The target was the PB1 domain of the auxin-induced protein IAA4 from pea (Pisum sativum): GIFVKVSMDGAPYLRKIDLRVYGGYSELLKALETMFKLTIGEYSEREGYKGSEYAPTYEDKDGDWMLVGDVPWDMFVTSCKRLRIMKG

The starting binder was a nanobody (VHH): EVQLVESGGGLVQPGGSLTLSCAASGFTISDYIMAWYRQAPGKKRELVAGVTRRGKAKYMDSVKGRFTISRDNAKNSVYLQMNSLRAEDTAVYYCAASLVGSPALAYWGQGTLVTVSS

Predicted structure:
Amino acid sequence: GIFVKVSMDGAPYLRKIDLRVYGGYSELLKALETMFKLTIGEYSEREGYKGSEYAPTYEDKDGDWMLVGDVPWDMFVTSCKRLRIMKG
Amino acid sequence: EVQLVESGGGLVQPGGSLTLSCAASGFTISDYIMAWYRQAPGKKRELVAGVTRRGKAKYMDSVKGRFTISRDNAKNSVYLQMNSLRAEDTAVYYCAASLVGSPALAYWGQGTLVTVSS
């Protein structure tokens, strides 16, 4: 598995998830919504998560912070170090 | 009607350079994540490099420092500059476009062959 820690702004706890269990961004986003009991909505190709209360972000292996959805899924899975659900 | 057409492949000596081009038609790449994949004989297709809609380039470790991906939205094209080529870079190279980063919704080109051999 590929295990990463997931935090949410304002939450006092972390979760650990295995990225290999998801087939893509849609499944990941639904899992995060359930796990943290929140609404993220859909990634918009033009606007990212504009208008959503929370935006899922991640730190990649280069130390860059990215929006979940900014890169192909295959690159995301192999480069994600940790996820952060940011209040927006 | 949607097409991605790769070009620029060929035979090159180890240590050499090639530039691959990918021209899109039937859609505008500005809204897409663009990527290059490759497939060597007998192997699974593998990601090489990607470039976000905002132009941030990311690379797999096997090519980092040797390859540069770029996009030119005005020409509706994506490029892969390949330097310091090695025999293990021999593969068919495919351009791909994805709206959501989902493999199921990606558009793919037909590929261009790169052979690195003396």
């Amino acid at each position: 598995g590929i295990f990463v820690k997931v935090s949410m702004d304002g939450a006092p706890y972390l979760r650990k998830i295995d990225l290999r269990v998801y087939g893509g961004y849609s499944e990941l986003l639904k899992a995060l919504e359930t796990m943290f009991k929140l609404t993220i909505g859909e990634y918009s190709e033009r606007e990212g998560y504009k208008g959503s209360e929370y935006a899922p972000t991640y730190e990649d292996k280069d130390g860059d912070w990215m929006l979940v959805g900014d890169v192909p899924w295959d690159m995301f899975v192999t480069s994600c170090k940790r996820l952060r659900i940011m209040k927006g | 009607e949607v097409q991605l057409v790769e070009s620029g492949g060929g035979l090159v000596q180890p240590g050499g350079s090639l530039t691959l081009s990918c021209a899109a038609s039937g859609f505008t790449i500005s809204d897409y994540i663009m990527a290059w994949y490759r497939q060597a004989p007998g192997k699974k297709r593998e990601l090489v490099a990607g470039v976000t809609r905002r132009g941030k380039a990311k690379y797999m470790d096997s090519v980092k420092g040797r390859f540069t991906i770029s996009r030119d939205n005005a020409k509706n094209s994506v490029y892969l500059q390949m330097n310091s080529l090695r025999a293990e870079d021999t593969a068919v190279y495919y351009c791909a476009a994805s709206l959501v980063g989902s493999p199921a919704l990606a558009y793919w080109g037909q590929g261009t062959l790169v052979t690195v051999s003396s």

The site was largely acidic. The binder's CDR2 met target Glu45, Asp70 and a cluster of Asp60, Asp62 and Asp64, while CDR1 rested against the nonpolar target residues Val71 and Pro72. Numbering is sequential along each chain rather than by an antibody scheme. All structures and outcomes here were computed, not measured.

## Design 1: Lys58 and Leu99

Tryptophan in place of Lys58 in CDR2, together with glutamate in place of Leu99 in CDR3, was predicted to be damaging. Lys58 had formed salt bridges with the target's aspartate cluster, and Leu99 had leaned on target Glu45. The mutant could not be placed reliably. Removing a positive charge and adding a negative one probably suited this acidic surface poorly, though neither mutation could be blamed individually.

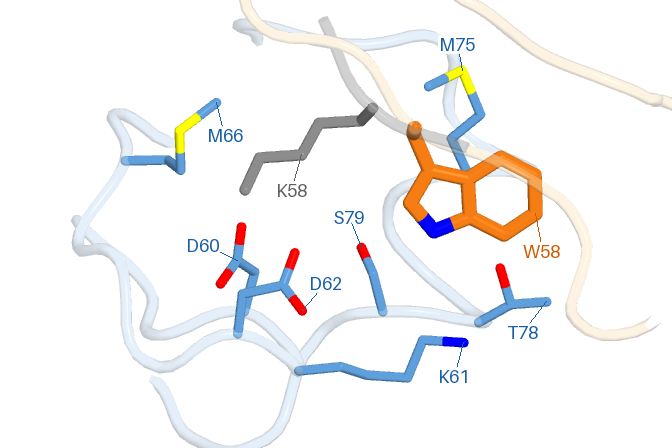
Tryptophan (orange) in place of Lys58 (gray), with target residues including Asp60, Asp62 and Met66 in blue. Throughout, dashed lines are the polar contacts of just the one model drawn; the discussion ignores those that don't recur across predictions.

## Design 2: Gly101

With tryptophan in place of Gly101 in CDR3, predicted affinity decreased. The glycine had shared a backbone hydrogen bond with target Trp73, and no dependable binding mode emerged for the mutant. The bulky ring may not have fitted the loop as it then lay. The starting nanobody remained the baseline.

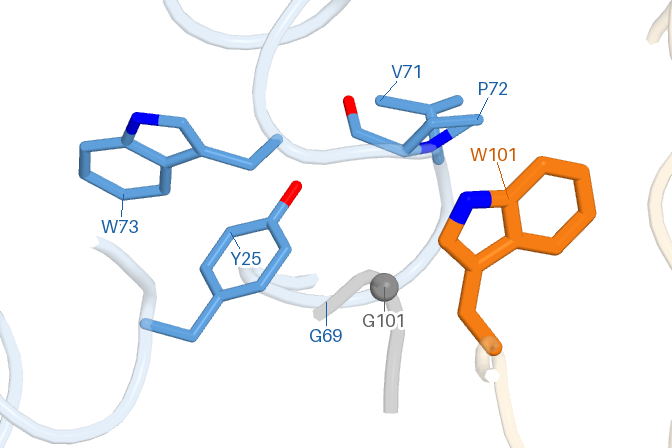
Tryptophan in place of Gly101, near target Tyr25, Pro72 and Trp73.

## Design 3: Arg53

Lysine in place of Arg53 in CDR2 improved the modelled interface and became part of the baseline. Like arginine, lysine lay against target Glu45 and hydrogen-bonded to its backbone, but it gave up a hydrogen bond to target Tyr43. The positive charge was preserved, and the contacts alone did not explain the gain.

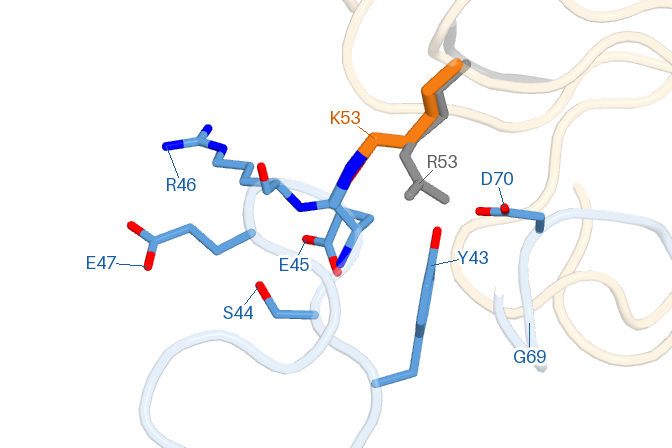
Lysine in place of Arg53, beside target Tyr43, Glu45 and Asp70.

## Design 4: Val100

Threonine in place of Val100 in CDR3 was predicted to be neutral and was not kept. Both side chains only grazed target Tyr25 and Gly69, so the added hydroxyl apparently had little to work with. Elsewhere, binder Lys53 traded its packing against target Glu45 for packing and a hydrogen bond with Tyr43.

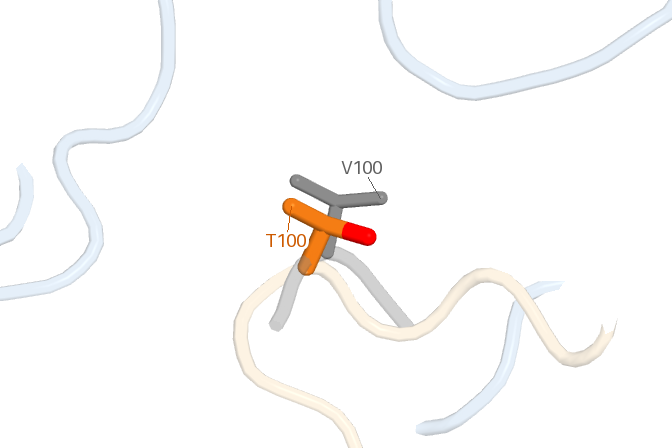
Threonine in place of Val100, with no target residue near enough to be drawn.

## Design 5: Gly101

Tryptophan in place of Gly101, now on the baseline carrying Lys53, made predicted affinity far lower and was discarded. The glycine's backbone hydrogen bond to target Trp73 again gave way to a complex too uncertain to interpret. Lys53 was evidently not enough to accommodate the large side chain.

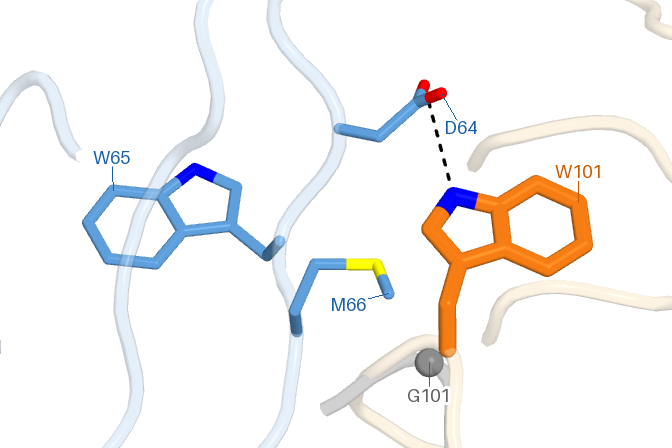
Tryptophan in place of Gly101, with the old binder laid onto the new pose near target Asp64, Trp65 and Met66.

## Design 6: Ile33

Phenylalanine in place of Ile33 in CDR1 was predicted to be tolerated, with no clear gain, so the baseline stood. The ring kept isoleucine's contacts with target Val71 and Pro72 and reached Met75 instead of Asp70. The binder shifted: its Lys53 gained a salt bridge to target Glu45, while its Asp31 lost one to target Arg46 and its framework Leu47 left target Pro72 and Met75. These gains and losses may have cancelled.

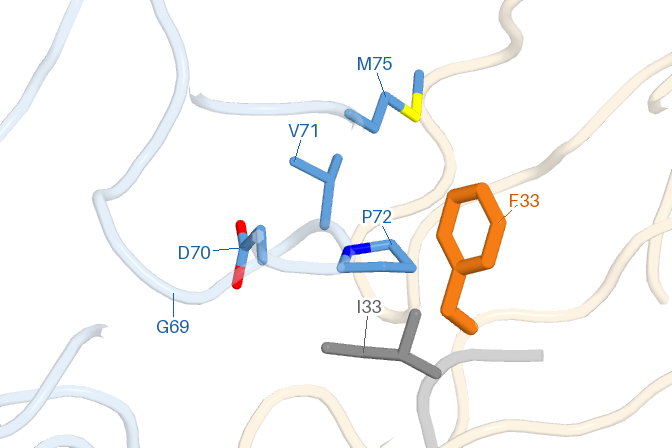
Phenylalanine in place of Ile33, beside target Val71, Pro72 and Met75.

## Design 7: Lys58

The modelled interface deteriorated with tyrosine in place of Lys58, and the lysine stayed. In a shifted pose, the new ring touched target Val71, Met75 and Ser79 and hydrogen-bonded to the target's own Tyr58. However, the lysine's salt bridges to target Asp60, Asp62 and Asp64 were gone. Binder Lys56 picked up Asp60, but that seemed a poor substitute for a charge seated within the cluster.

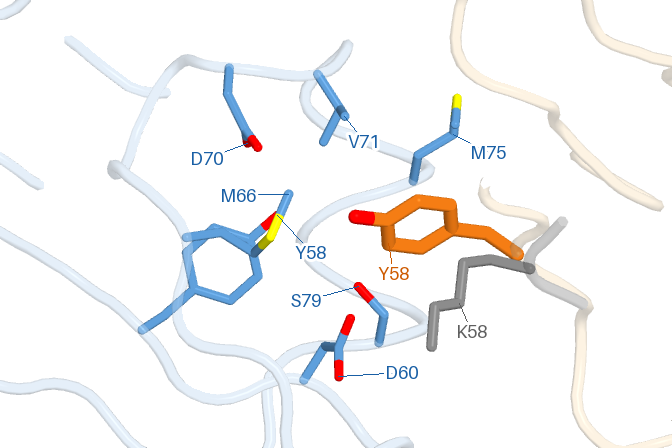
Tyrosine in place of Lys58, with the old binder laid onto the new pose near target Tyr58, Asp60 and Met75.

## Design 8: Ile33 and Gly101

Phenylalanine in place of Ile33 was combined with tryptophan in place of Gly101, and predicted affinity increased. Both mutations entered the baseline. Phe33 again covered target Val71, Pro72 and Met75. Position 101 left target Trp73, and the tryptophan settled against target Tyr25, Ser26, Leu29, Tyr43 and Glu45, hydrogen-bonding through its backbone to Glu45. Binder Val100 now pressed against target Gly69, Val71 and Pro72.

On the same baseline, phenylalanine alone had been neutral and tryptophan alone very damaging, so the benefit belonged to the pair. Phe33 plausibly favored a pose in which the tryptophan could reach this largely hydrophobic patch.

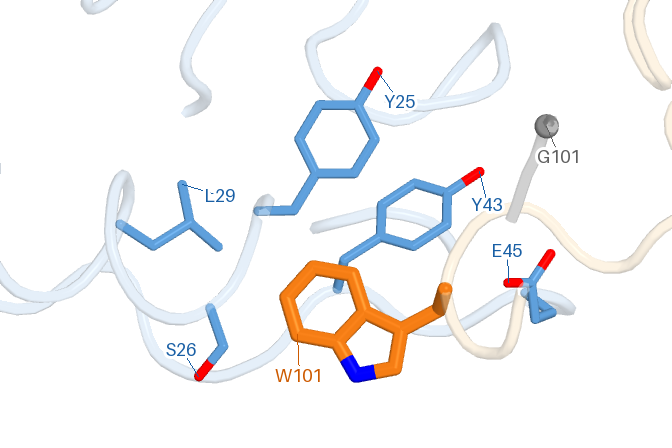
Tryptophan in place of Gly101, with the old binder laid onto the new pose near target Tyr25, Leu29 and Tyr43.

## Design 9: Val100

On this baseline, threonine in place of Val100 was predicted to be advantageous and was carried forward. Threonine retained valine's packing with target Val71 and Pro72 and its backbone hydrogen bond to Glu45, and added a hydrogen bond to the backbone of target Gly69. The two side chains are similar in shape, but only threonine has a hydroxyl. Unlike in design 4, the residue already sat against the target, which probably gave that hydroxyl a partner.

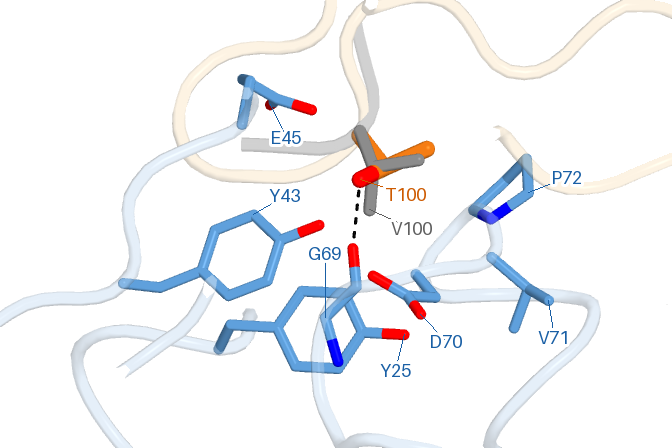
Threonine in place of Val100, among target Glu45, Gly69, Val71 and Pro72.

## Design 10: Trp101

Tyrosine in place of Trp101 gave slightly higher predicted affinity, enough to update the baseline. It held on to target Tyr25, Leu29 and Tyr43, kept the backbone hydrogen bond to Glu45, and touched Ser26 instead of Gly69. The smaller aromatic ring may have fitted a little more comfortably against the target helix.

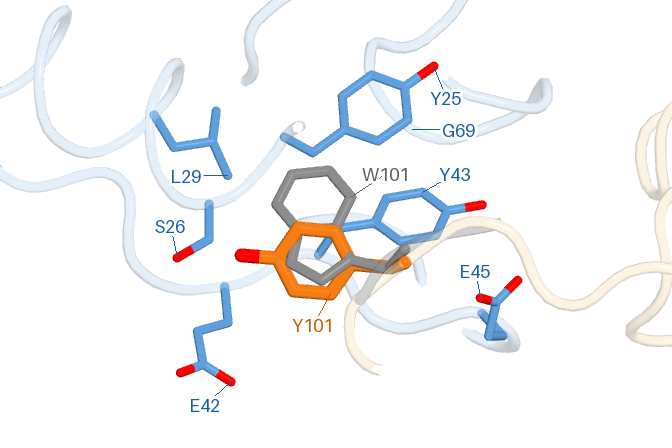
Tyrosine in place of Trp101, beside target Tyr25, Ser26, Leu29 and Tyr43.

## Design 11: Lys53

Restoring arginine in place of Lys53 was predicted to be deleterious, so lysine was retained. Arginine kept the hydrogen bond to target Tyr43 and the salt bridge to Glu45, and added a salt bridge to Asp70 and hydrogen bonds to the target backbone. Meanwhile, binder Asp31 lost its salt bridge to target Arg46, and binder Tyr101 lost touch with target Leu29. Those losses may have outweighed the local gains. As in design 3, the residue with the richer contacts fared worse.

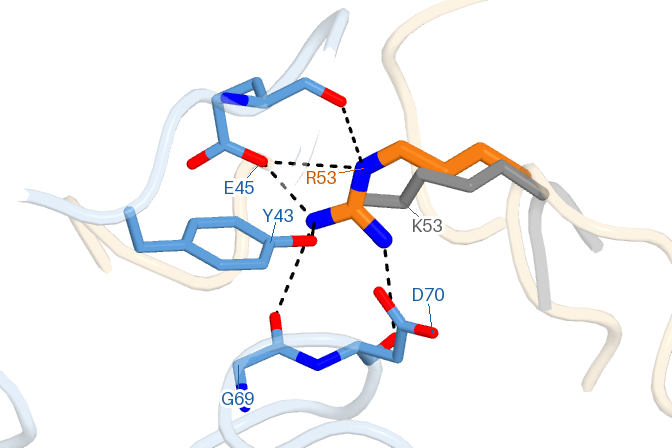
Arginine in place of Lys53, with target Tyr43, Glu45, Gly69 and Asp70.

## Design 12: Arg54

Asparagine in place of Arg54 in CDR2 lowered predicted affinity and was dropped. Arginine had lain against target Asp70 and formed a salt bridge with it, whereas the short, neutral asparagine hardly reached it. Binder Lys53 also lost its salt bridge to target Glu45. Both length and charge probably mattered here.

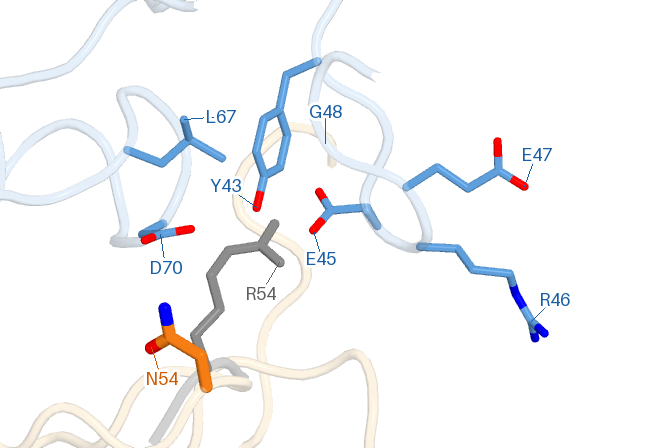
Asparagine in place of Arg54, with target Glu45, Leu67 and Asp70.

## Design 13: Thr100

With proline in place of Thr100, the modelled interface deteriorated, leaving the baseline unchanged. Proline still contacted target Val71 and Pro72, but the hydrogen bonds from this position to Glu45 and Gly69 disappeared. Proline has neither a backbone NH nor a hydroxyl, which likely explained the loss. A new backbone hydrogen bond from binder Ser102 to target Glu45 did not appear to compensate.

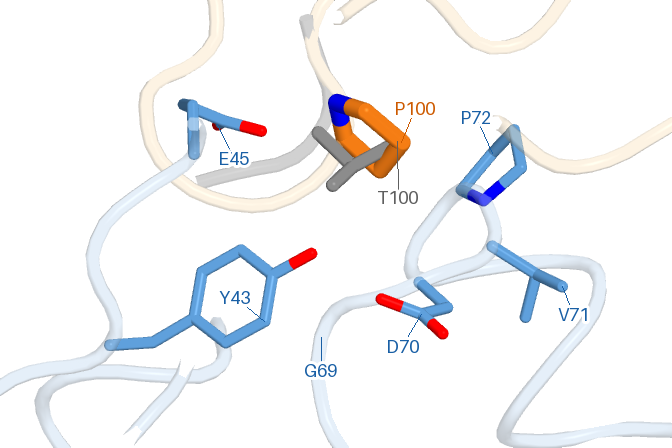
Proline in place of Thr100, near target Glu45, Gly69, Val71 and Pro72.

## Design 14: Tyr101

Leucine in place of Tyr101 was predicted to be damaging and was not adopted. It preserved the backbone hydrogen bond to target Glu45 and contact with Tyr25 and Tyr43, but fell short of Ser26 and Leu29. Binder Lys58 also lost contact with target Met66. A branched aliphatic side chain seemed to cover this patch less fully than an aromatic ring.

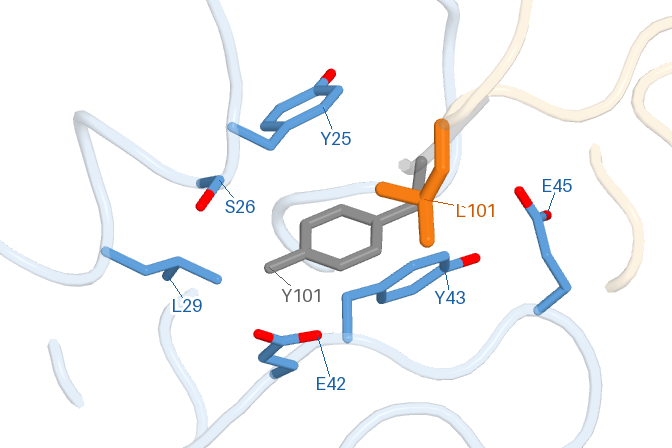
Leucine in place of Tyr101, with target Tyr25, Ser26, Leu29 and Tyr43.

## What the predictions favored

Design 10 was the best overall, with far higher predicted affinity than the start and a confidently modelled interface: EVQLVESGGGLVQPGGSLTLSCAASGFTISDYFMAWYRQAPGKKRELVAGVTKRGKAKYMDSVKGRFTISRDNAKNSVYLQMNSLRAEDTAVYYCAASLTYSPALAYWGQGTLVTVSS

It carried phenylalanine in place of Ile33, lysine in place of Arg53, threonine in place of Val100 and tyrosine in place of Gly101.

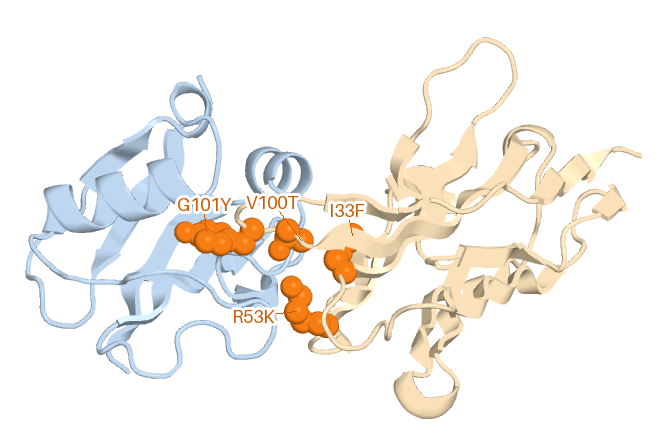
The whole complex, with the target in pale blue, the binder in pale orange and the mutated side chains as orange spheres.

The predictions favored a positively charged CDR2 facing the target's acids: Lys58 at the aspartate cluster, Arg54 at Asp70, and lysine rather than arginine at position 53 beside Glu45. In CDR3, they favored threonine at 100, hydrogen-bonding to target Glu45 and Gly69, and an aromatic ring at 101 against target Tyr25, Leu29 and Tyr43, with tyrosine slightly ahead of tryptophan. These CDR3 gains appeared only with binder Phe33 on target Val71, Pro72 and Met75.

The changes to avoid were neutral replacements at binder positions 54 and 58, proline at 100, leucine at 101, and tryptophan at 101 without the accompanying Phe33.